The target is a carrier domain-containing protein from Streptomycetaceae.

Target sequence: MDTPTLEGEIREFVLATVIDEMSLLTSRDGITDESPVTVEGLELDSLSLIELTLRLESRFGVEIPDADIEPLASLNLGQLVAEVARRGAKA

Starting minibinder sequence: MRLEYFSERAQRRVYEIIEELREFAKEFGGLFDDAFERLKEIAARLVDASAEAGSTDEELIEFMERFGQKFVLYVRSEARRLQ

In silico complex, binder last:
């Protein structure tokens, strides 16, 4: 049995949130770590990114300062996941 | 919005935060009316998520206060960019 990784848990949470809570995507088909966080990827915009970052802070115990939200919008999924993990996310 | 799982005090505080954000958005001449409508939808989802997680009254209030802070900063940043 493979042990879930922290980045794997973050990735699954992001995708579930975007699909199941926000309805920005209907499925994970075509989504990879290279998918942009915003247009032509996860389809987040400024307000939905605020929602996602709040949920990430709550779920994983990280702090994402407001000034970092715009830089996060320029990332892809893999970079976002790595950045949340780097900030001290706890499963 | 599943506020009924929280005390009346927490419910009043959440509504107070949302009203404060409405009054704030109105200071911008209608520019952020649509953003405020989306804010209400997001707030409802965050309250539902907090209820499902079994959050305490204080955890919900803190969560909603942080949300309000981020919205205020977003609006101010956008207003500055559009000038």
């Amino acid at each position: 049995m493979d042990t879930p990784t922290l980045e794997g848990e973050i990735r699954e949470f992001v995708l579930a949130t975007v699909i199941d809570e926000m309805s920005l995507l209907t499925s994970r088909d075509g989504i990879t770590d290279e998918s942009p966080v915003t247009v032509e990827g996860l389809e987040l915009d400024s307000l939905s990114l605020i929602e996602l970052t709040l949920r990430l802070e709550s779920r994983f115990g990280v702090e994402i300062p407001d000034a970092d939200i715009e830089p996060l919008a320029s990332l892809n999924l893999g970079q976002l996941v790595a950045e949340v993990a780097r900030r001290g996310a706890k499963a | 919005m599943r506020l009924e799982y929280f005390s009346e005090r927490a419910q009043r505080r959440v509504y107070e935060i949302i009203e404060e954000l409405r009054e704030f958005a109105k200071e911008f001449g209608g520019l952020f009316d649509d953003a405020f409508e989306r804010l209400k939808e997001i707030a409802a989802r965050l309250v539902d998520a907090s209820a499902e997680a079994g959050s305490t009254d204080e955890e919900l209030i803190e969560f909603m206060e942080r949300f309000g802070q981020k919205f205020v900063l977003y609006v101010r940043s956008e207003a500055r960019r559009l000038q």

All structures and outcomes here are computed rather than measured, with each substitution judged by how it affects a predicted interface.

## Y74F

The starting design serves as the template, the best sequence so far, on which each mutant is built and against which it is judged. The first substitution, Y74F, removes the hydroxyl from a tyrosine on the binder's helix 3 that rests against target residues S46, L47 and I50.

The modelled interface is essentially unchanged, so the template stays. Phenylalanine touches the same residues, which suggests that the ring does the work here.

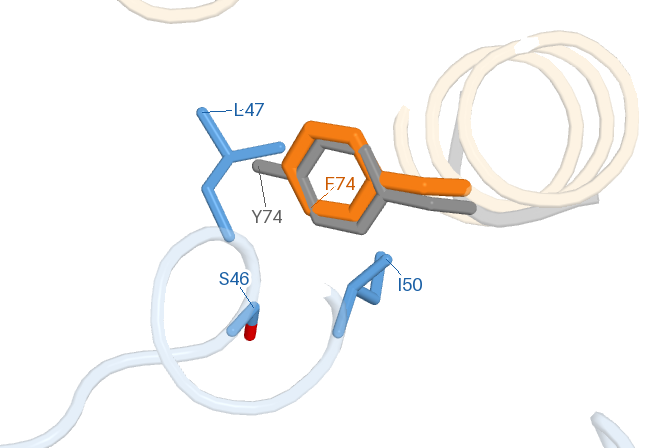
Y74F beside target S46, L47 and I50, with the old side chain in gray, the new one in orange and the target's residues in blue. Here and below, any dashes link polar atoms that lie close in one sampled model; the text counts only contacts that most of the models share.

## R45V and A49T

This mutant makes two substitutions on helix 2, R45V and A49T. Binder R45 forms a salt bridge with target E51 while lying near the like-charged target R55, which binder A49 only grazes.

The pair underperforms badly in silico. V45 leans on target R55 but cannot pair with E51, and T49 remains peripheral. Binder L46 also shifts from target R55 to L54, and binder F71 loses target L47. The missing salt bridge is a plausible cause, though the two substitutions cannot be separated.

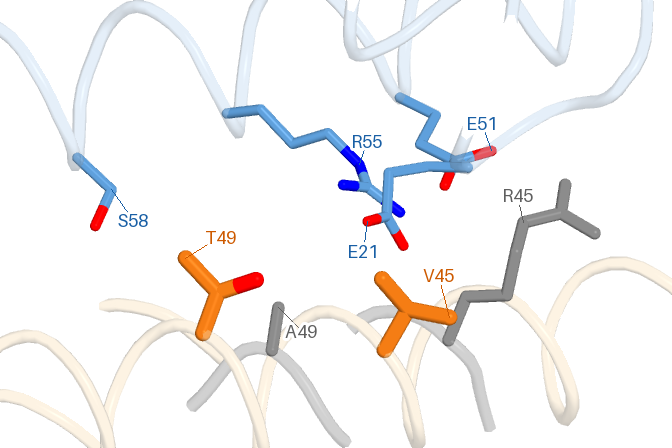
R45V and A49T with target E21, E51, R55 and S58.

## L46R and F63W

L46R puts a charge on helix 2, where leucine lies against target R55. F63W enlarges a helix 3 ring that contacts target L54 and S58.

The modelled interface deteriorates sharply. R46 finds no stable partner, and W63 keeps target L54 but loses S58. New contacts from binder R66 to target L54 and binder K70 to target I69 do not compensate. Repulsion from target R55, the bulk of tryptophan, or both could be responsible.

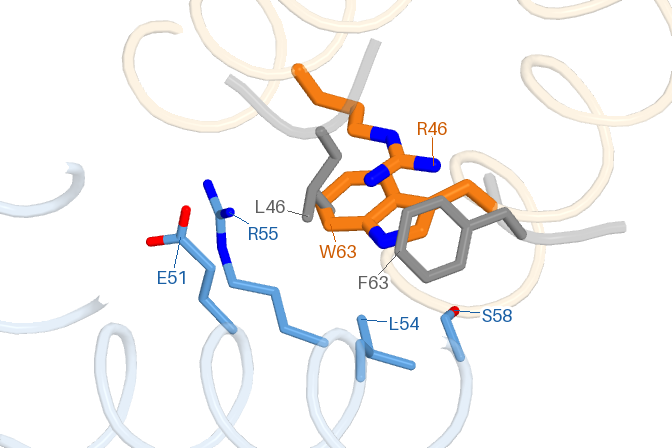
L46R and F63W with target E51, L54, R55 and S58.

## K70Y

K70Y replaces a helix 3 lysine with several jobs. It lies across target I50 and L54, donates a hydrogen bond to the backbone of I64 and forms a salt bridge with D66.

This substitution is expected to hurt. Tyrosine preserves the packing and the hydrogen bond, and also rests on target D66 and I69, while binder R66 gains contacts with target L54 and the I64 backbone. The salt bridge is gone, however, and the extra packing apparently cannot replace a positive charge beside an aspartate.

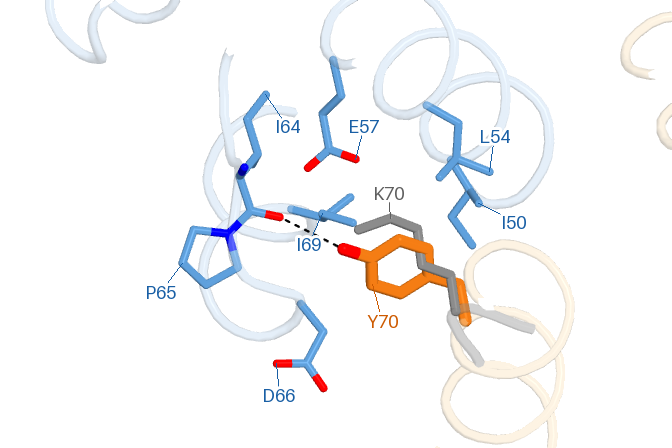
K70Y among target I50, L54, E57, I64, P65, D66 and I69.

## R66I and K70N

R66I and K70N remove neighboring positive charges from helix 3. In the template, R66 pairs with target E57, while K70 pairs with target D66 and also contacts I50, L54 and I64.

The mutant underperforms by a wide margin in silico. The prediction cannot place the binder reliably, so no new contacts can be described. This acidic part of the target probably needs a positive partner, although each substitution's share of the loss is unknown.

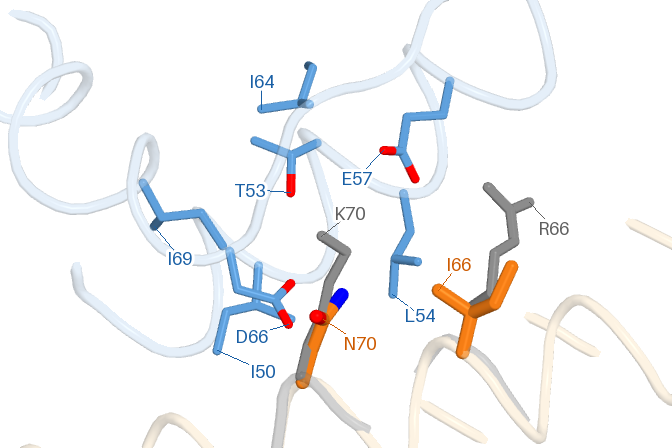
R66I and K70N laid onto the template's pose, with target I50, T53, L54, E57, I64, D66 and I69.

## R38L

On helix 2, R38L replaces an arginine that forms a salt bridge with target D45 and nestles against L47.

The modelled interface deteriorates. Leucine still reaches target L47 but has no charge to offer D45. With no other contacts changing, the lost salt bridge is the likeliest explanation.

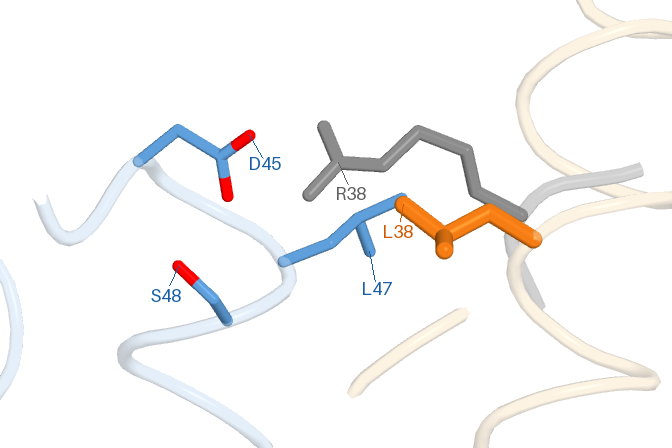
R38L beside target D45, L47 and S48.

## R45E

R45E reverses the charge at a helix 2 position with neighbors of both signs: the arginine pairs with target E51 and sits close to target R55.

The reversal is expected to hurt a great deal. Glutamate does form a salt bridge with target R55, but it now faces the negative charge of E51, and binder L46 loses its contact with R55. Together with the earlier valine mutant, this suggests that target E51 is the partner that matters.

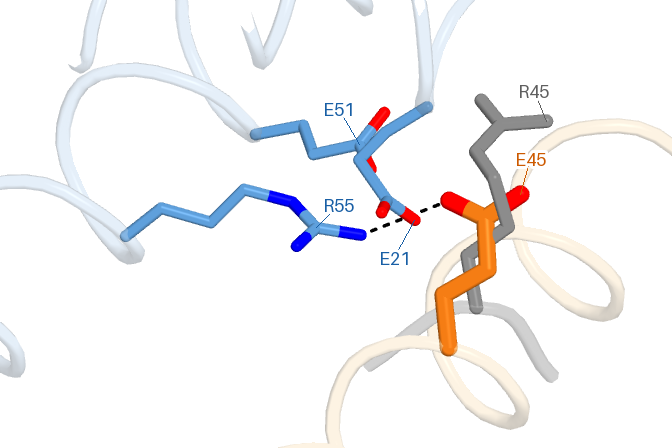
R45E with target E21, E51 and R55.

## F63M

F63M exchanges the rigid helix 3 ring that touches target L54 and S58 for a slimmer, flexible methionine.

The mutant outperforms the template in silico and takes its place. M63 contacts only target L54, but its surroundings adjust: binder L46 moves from target R55 to L54, binder R66 gains a hydrogen bond to the target's I64 backbone, and binder Y74 lets go of target I50. A less bulky side chain may let the helices settle more comfortably around target L54.

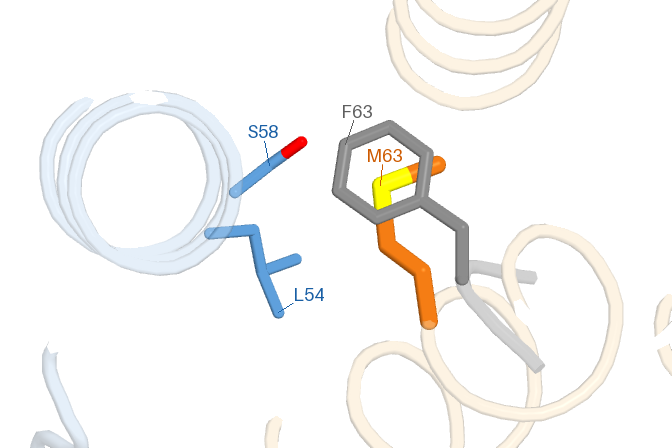
F63M beside target L54 and S58.

## R45M and F71V

With M63 carried forward, R45M removes the charge that pairs with target E51, and F71V shrinks a helix 3 side chain resting on target L47.

A large deterioration of the modelled interface follows. M45 merely brushes target E21, E51 and R55, and V71 hardly reaches target I50, although binder L39 now meets target L47. Either substitution could be costly, but the result fits the other mutants that give up the salt bridge to target E51.

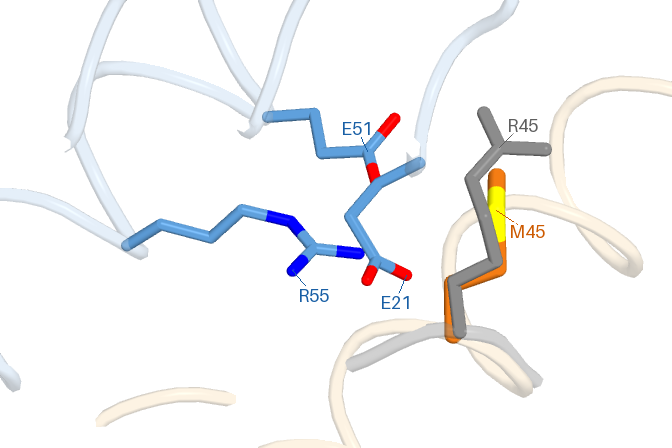
R45M with target E21, E51 and R55.

## Q69R

Q69R adds a positive charge to helix 3, where the glutamine makes only glancing contact with target D66.

The mutant performs about as well as the template in silico and is not kept. Arginine also just skims target D66, forming no salt bridge. This position seems too peripheral to make use of the nearby negative charge.

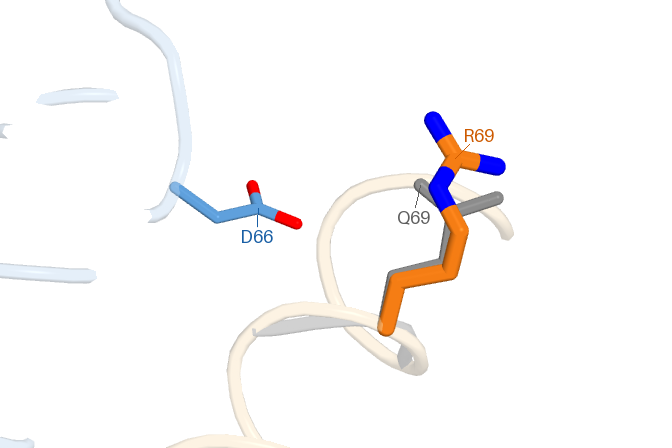
Q69R near target D66.

## Y5H and M63L

Y5H alters a binder loop residue with no consistent target contact, and M63L replaces the methionine lying against target L54.

Together they are expected to make little difference, and the template stands. Leucine also touches target L54, while H5 stays out of the interface. Binder L46 loses target L54 and binder R66 loses its backbone hydrogen bond, so those contacts probably do not explain the gain from F63M on their own. Position 63 may simply suit a nonaromatic hydrophobic residue.

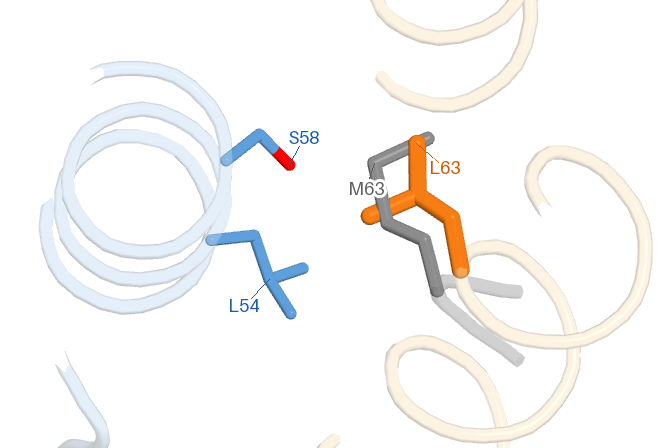
M63L beside target L54 and S58.

## R66K and Y74F

R66K and Y74F are conservative substitutions on helix 3. Binder R66 pairs with target E57 and hydrogen-bonds to the I64 backbone, and binder Y74 covers target S46 and L47.

The modelled interface holds level, and neither substitution is adopted. K66 keeps the salt bridge, drops the hydrogen bond and meets target L54, which binder L46 and M63 no longer touch. F74 retains the tyrosine's contacts. Preserving the charge and the ring appears to be enough.

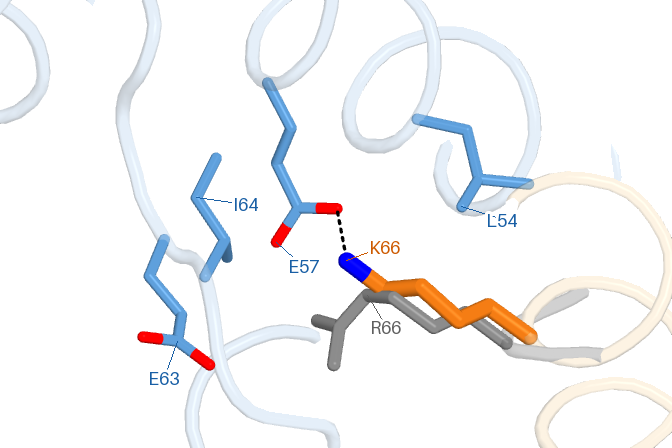
R66K with target L54, E57, E63 and I64.

## F67L and K70R

F67L trims a helix 3 side chain that, in the current template, sits on target I50 and L54. K70R replaces the lysine that shares those partners and also engages target D66 and the I64 backbone.

The modelled interface improves, and this mutant becomes the template. L67 touches only target L54. R70 gives up L54, keeps the lysine's other contacts, and adds packing against target I69, a hydrogen bond to T53 and a salt bridge with E57. Nearby, binder R66 trades its backbone hydrogen bond for contact with target L54, and binder L46 regains target R55.

Arginine's broad guanidinium group can serve several polar partners at once, and the smaller leucine may make room for it. Because the substitutions arrive together, neither can take sole credit.

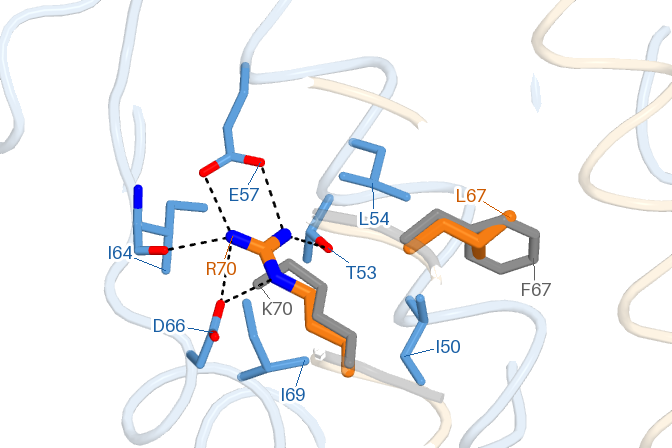
F67L and K70R among target I50, T53, L54, E57, I64, D66 and I69.

## M63L and R66K

M63L and R66K are made on a template that now carries M63, L67 and R70. Both outgoing residues touch target L54, and R66 also forms salt bridges with target E57 and E63.

In silico, the result is a near tie, so the template is unchanged. L63 and K66 still contact target L54, joined by binder R70, but the lysine forms no salt bridge. Charge pairing at position 66 may be dispensable when R70 is available to the same acidic patch.

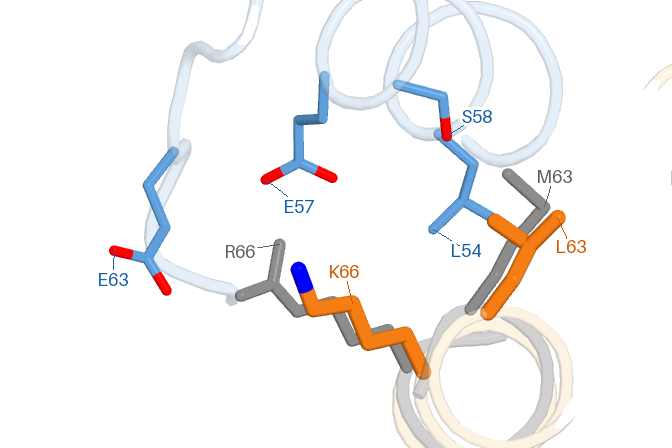
M63L and R66K with target L54, E57, S58 and E63.

## R66K

Here R66K is made alone, shortening the side chain that lies on target L54 and pairs with E57 and E63.

It is expected neither to help nor to hurt, and R66 stays. Lysine holds on to target L54 and E57 but loses E63, which suggests that the salt bridge to this loop residue adds little.

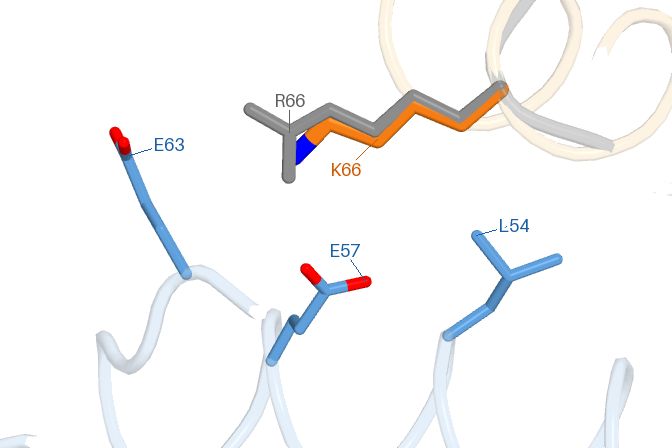
R66K beside target L54, E57 and E63.

## I42F and L73F

I42F and L73F introduce aromatic rings on helices 2 and 3. Binder I42 rests against target L47 and E51, and binder L73 against target D66.

The modelled interface is no better or worse, and neither substitution is retained. The rings keep the old contacts, with F42 adding target S48 and F73 adding target A67, while binder M63 loses target L54. There seems to be room for larger side chains, but touching more of the target brings no net benefit here.

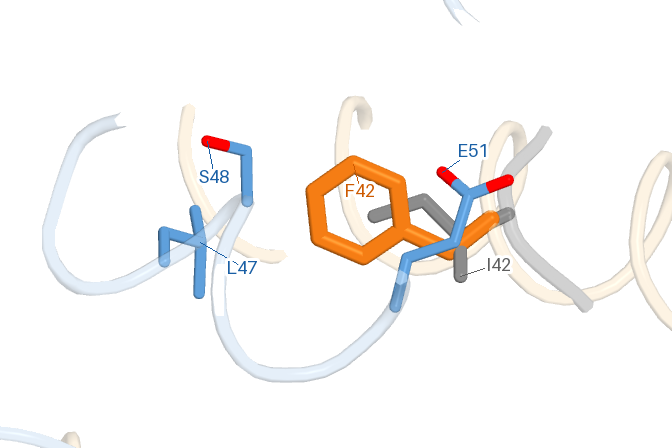
I42F with target L47, S48 and E51.

## What the predictions favor

The best design overall carries F63M, F67L and K70R. It far outperforms the starting design in silico, and its interface is predicted with confidence.

Final sequence: MRLEYFSERAQRRVYEIIEELREFAKEFGGLFDDAFERLKEIAARLVDASAEAGSTDEELIEMMERLGQRFVLYVRSEARRLQ

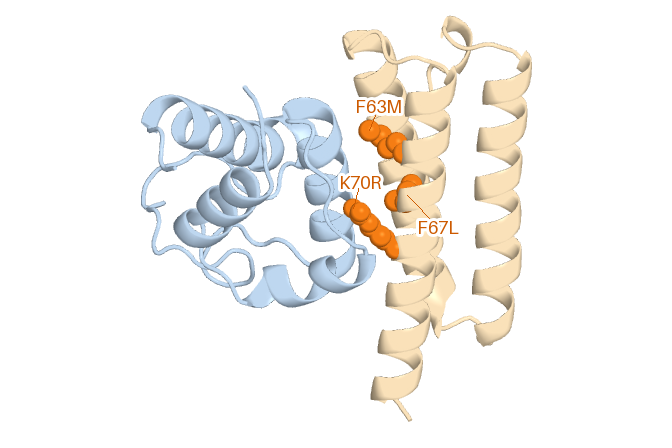
The whole final complex, with the target in pale blue, the binder in pale orange and the side chains changed by F63M, F67L and K70R as orange spheres.

Against this target, the predictions favor a binder that covers the hydrophobic L47, I50 and L54 and presents positive charges to the acidic residues around them. On helix 2, that means arginine at binder position 38 for target D45 and at position 45 for target E51, despite the nearby target R55. On helix 3, position 70 calls for a long, positive side chain that reaches target D66 and the I64 backbone, and arginine paired with leucine at 67 does best. Binder position 66 accepts either arginine or lysine.

For packing, the predictions favor moderately sized hydrophobic residues around target L54: methionine or leucine at binder position 63, alongside leucines at 46 and 67. Target L47 is covered by binder I42, F71 and an aromatic ring at 74, whose hydroxyl appears optional.

The clearest changes to avoid are removing the positive charge at binder position 38 or 70 and reversing it at 45. Neutral residues at 45, arginine at 46, tryptophan at 63 and valine at 71 are also suspect, though each appears only in a double mutant. Extra charge at 69 and extra bulk at 42 and 73 are tolerated but bring no predicted gain.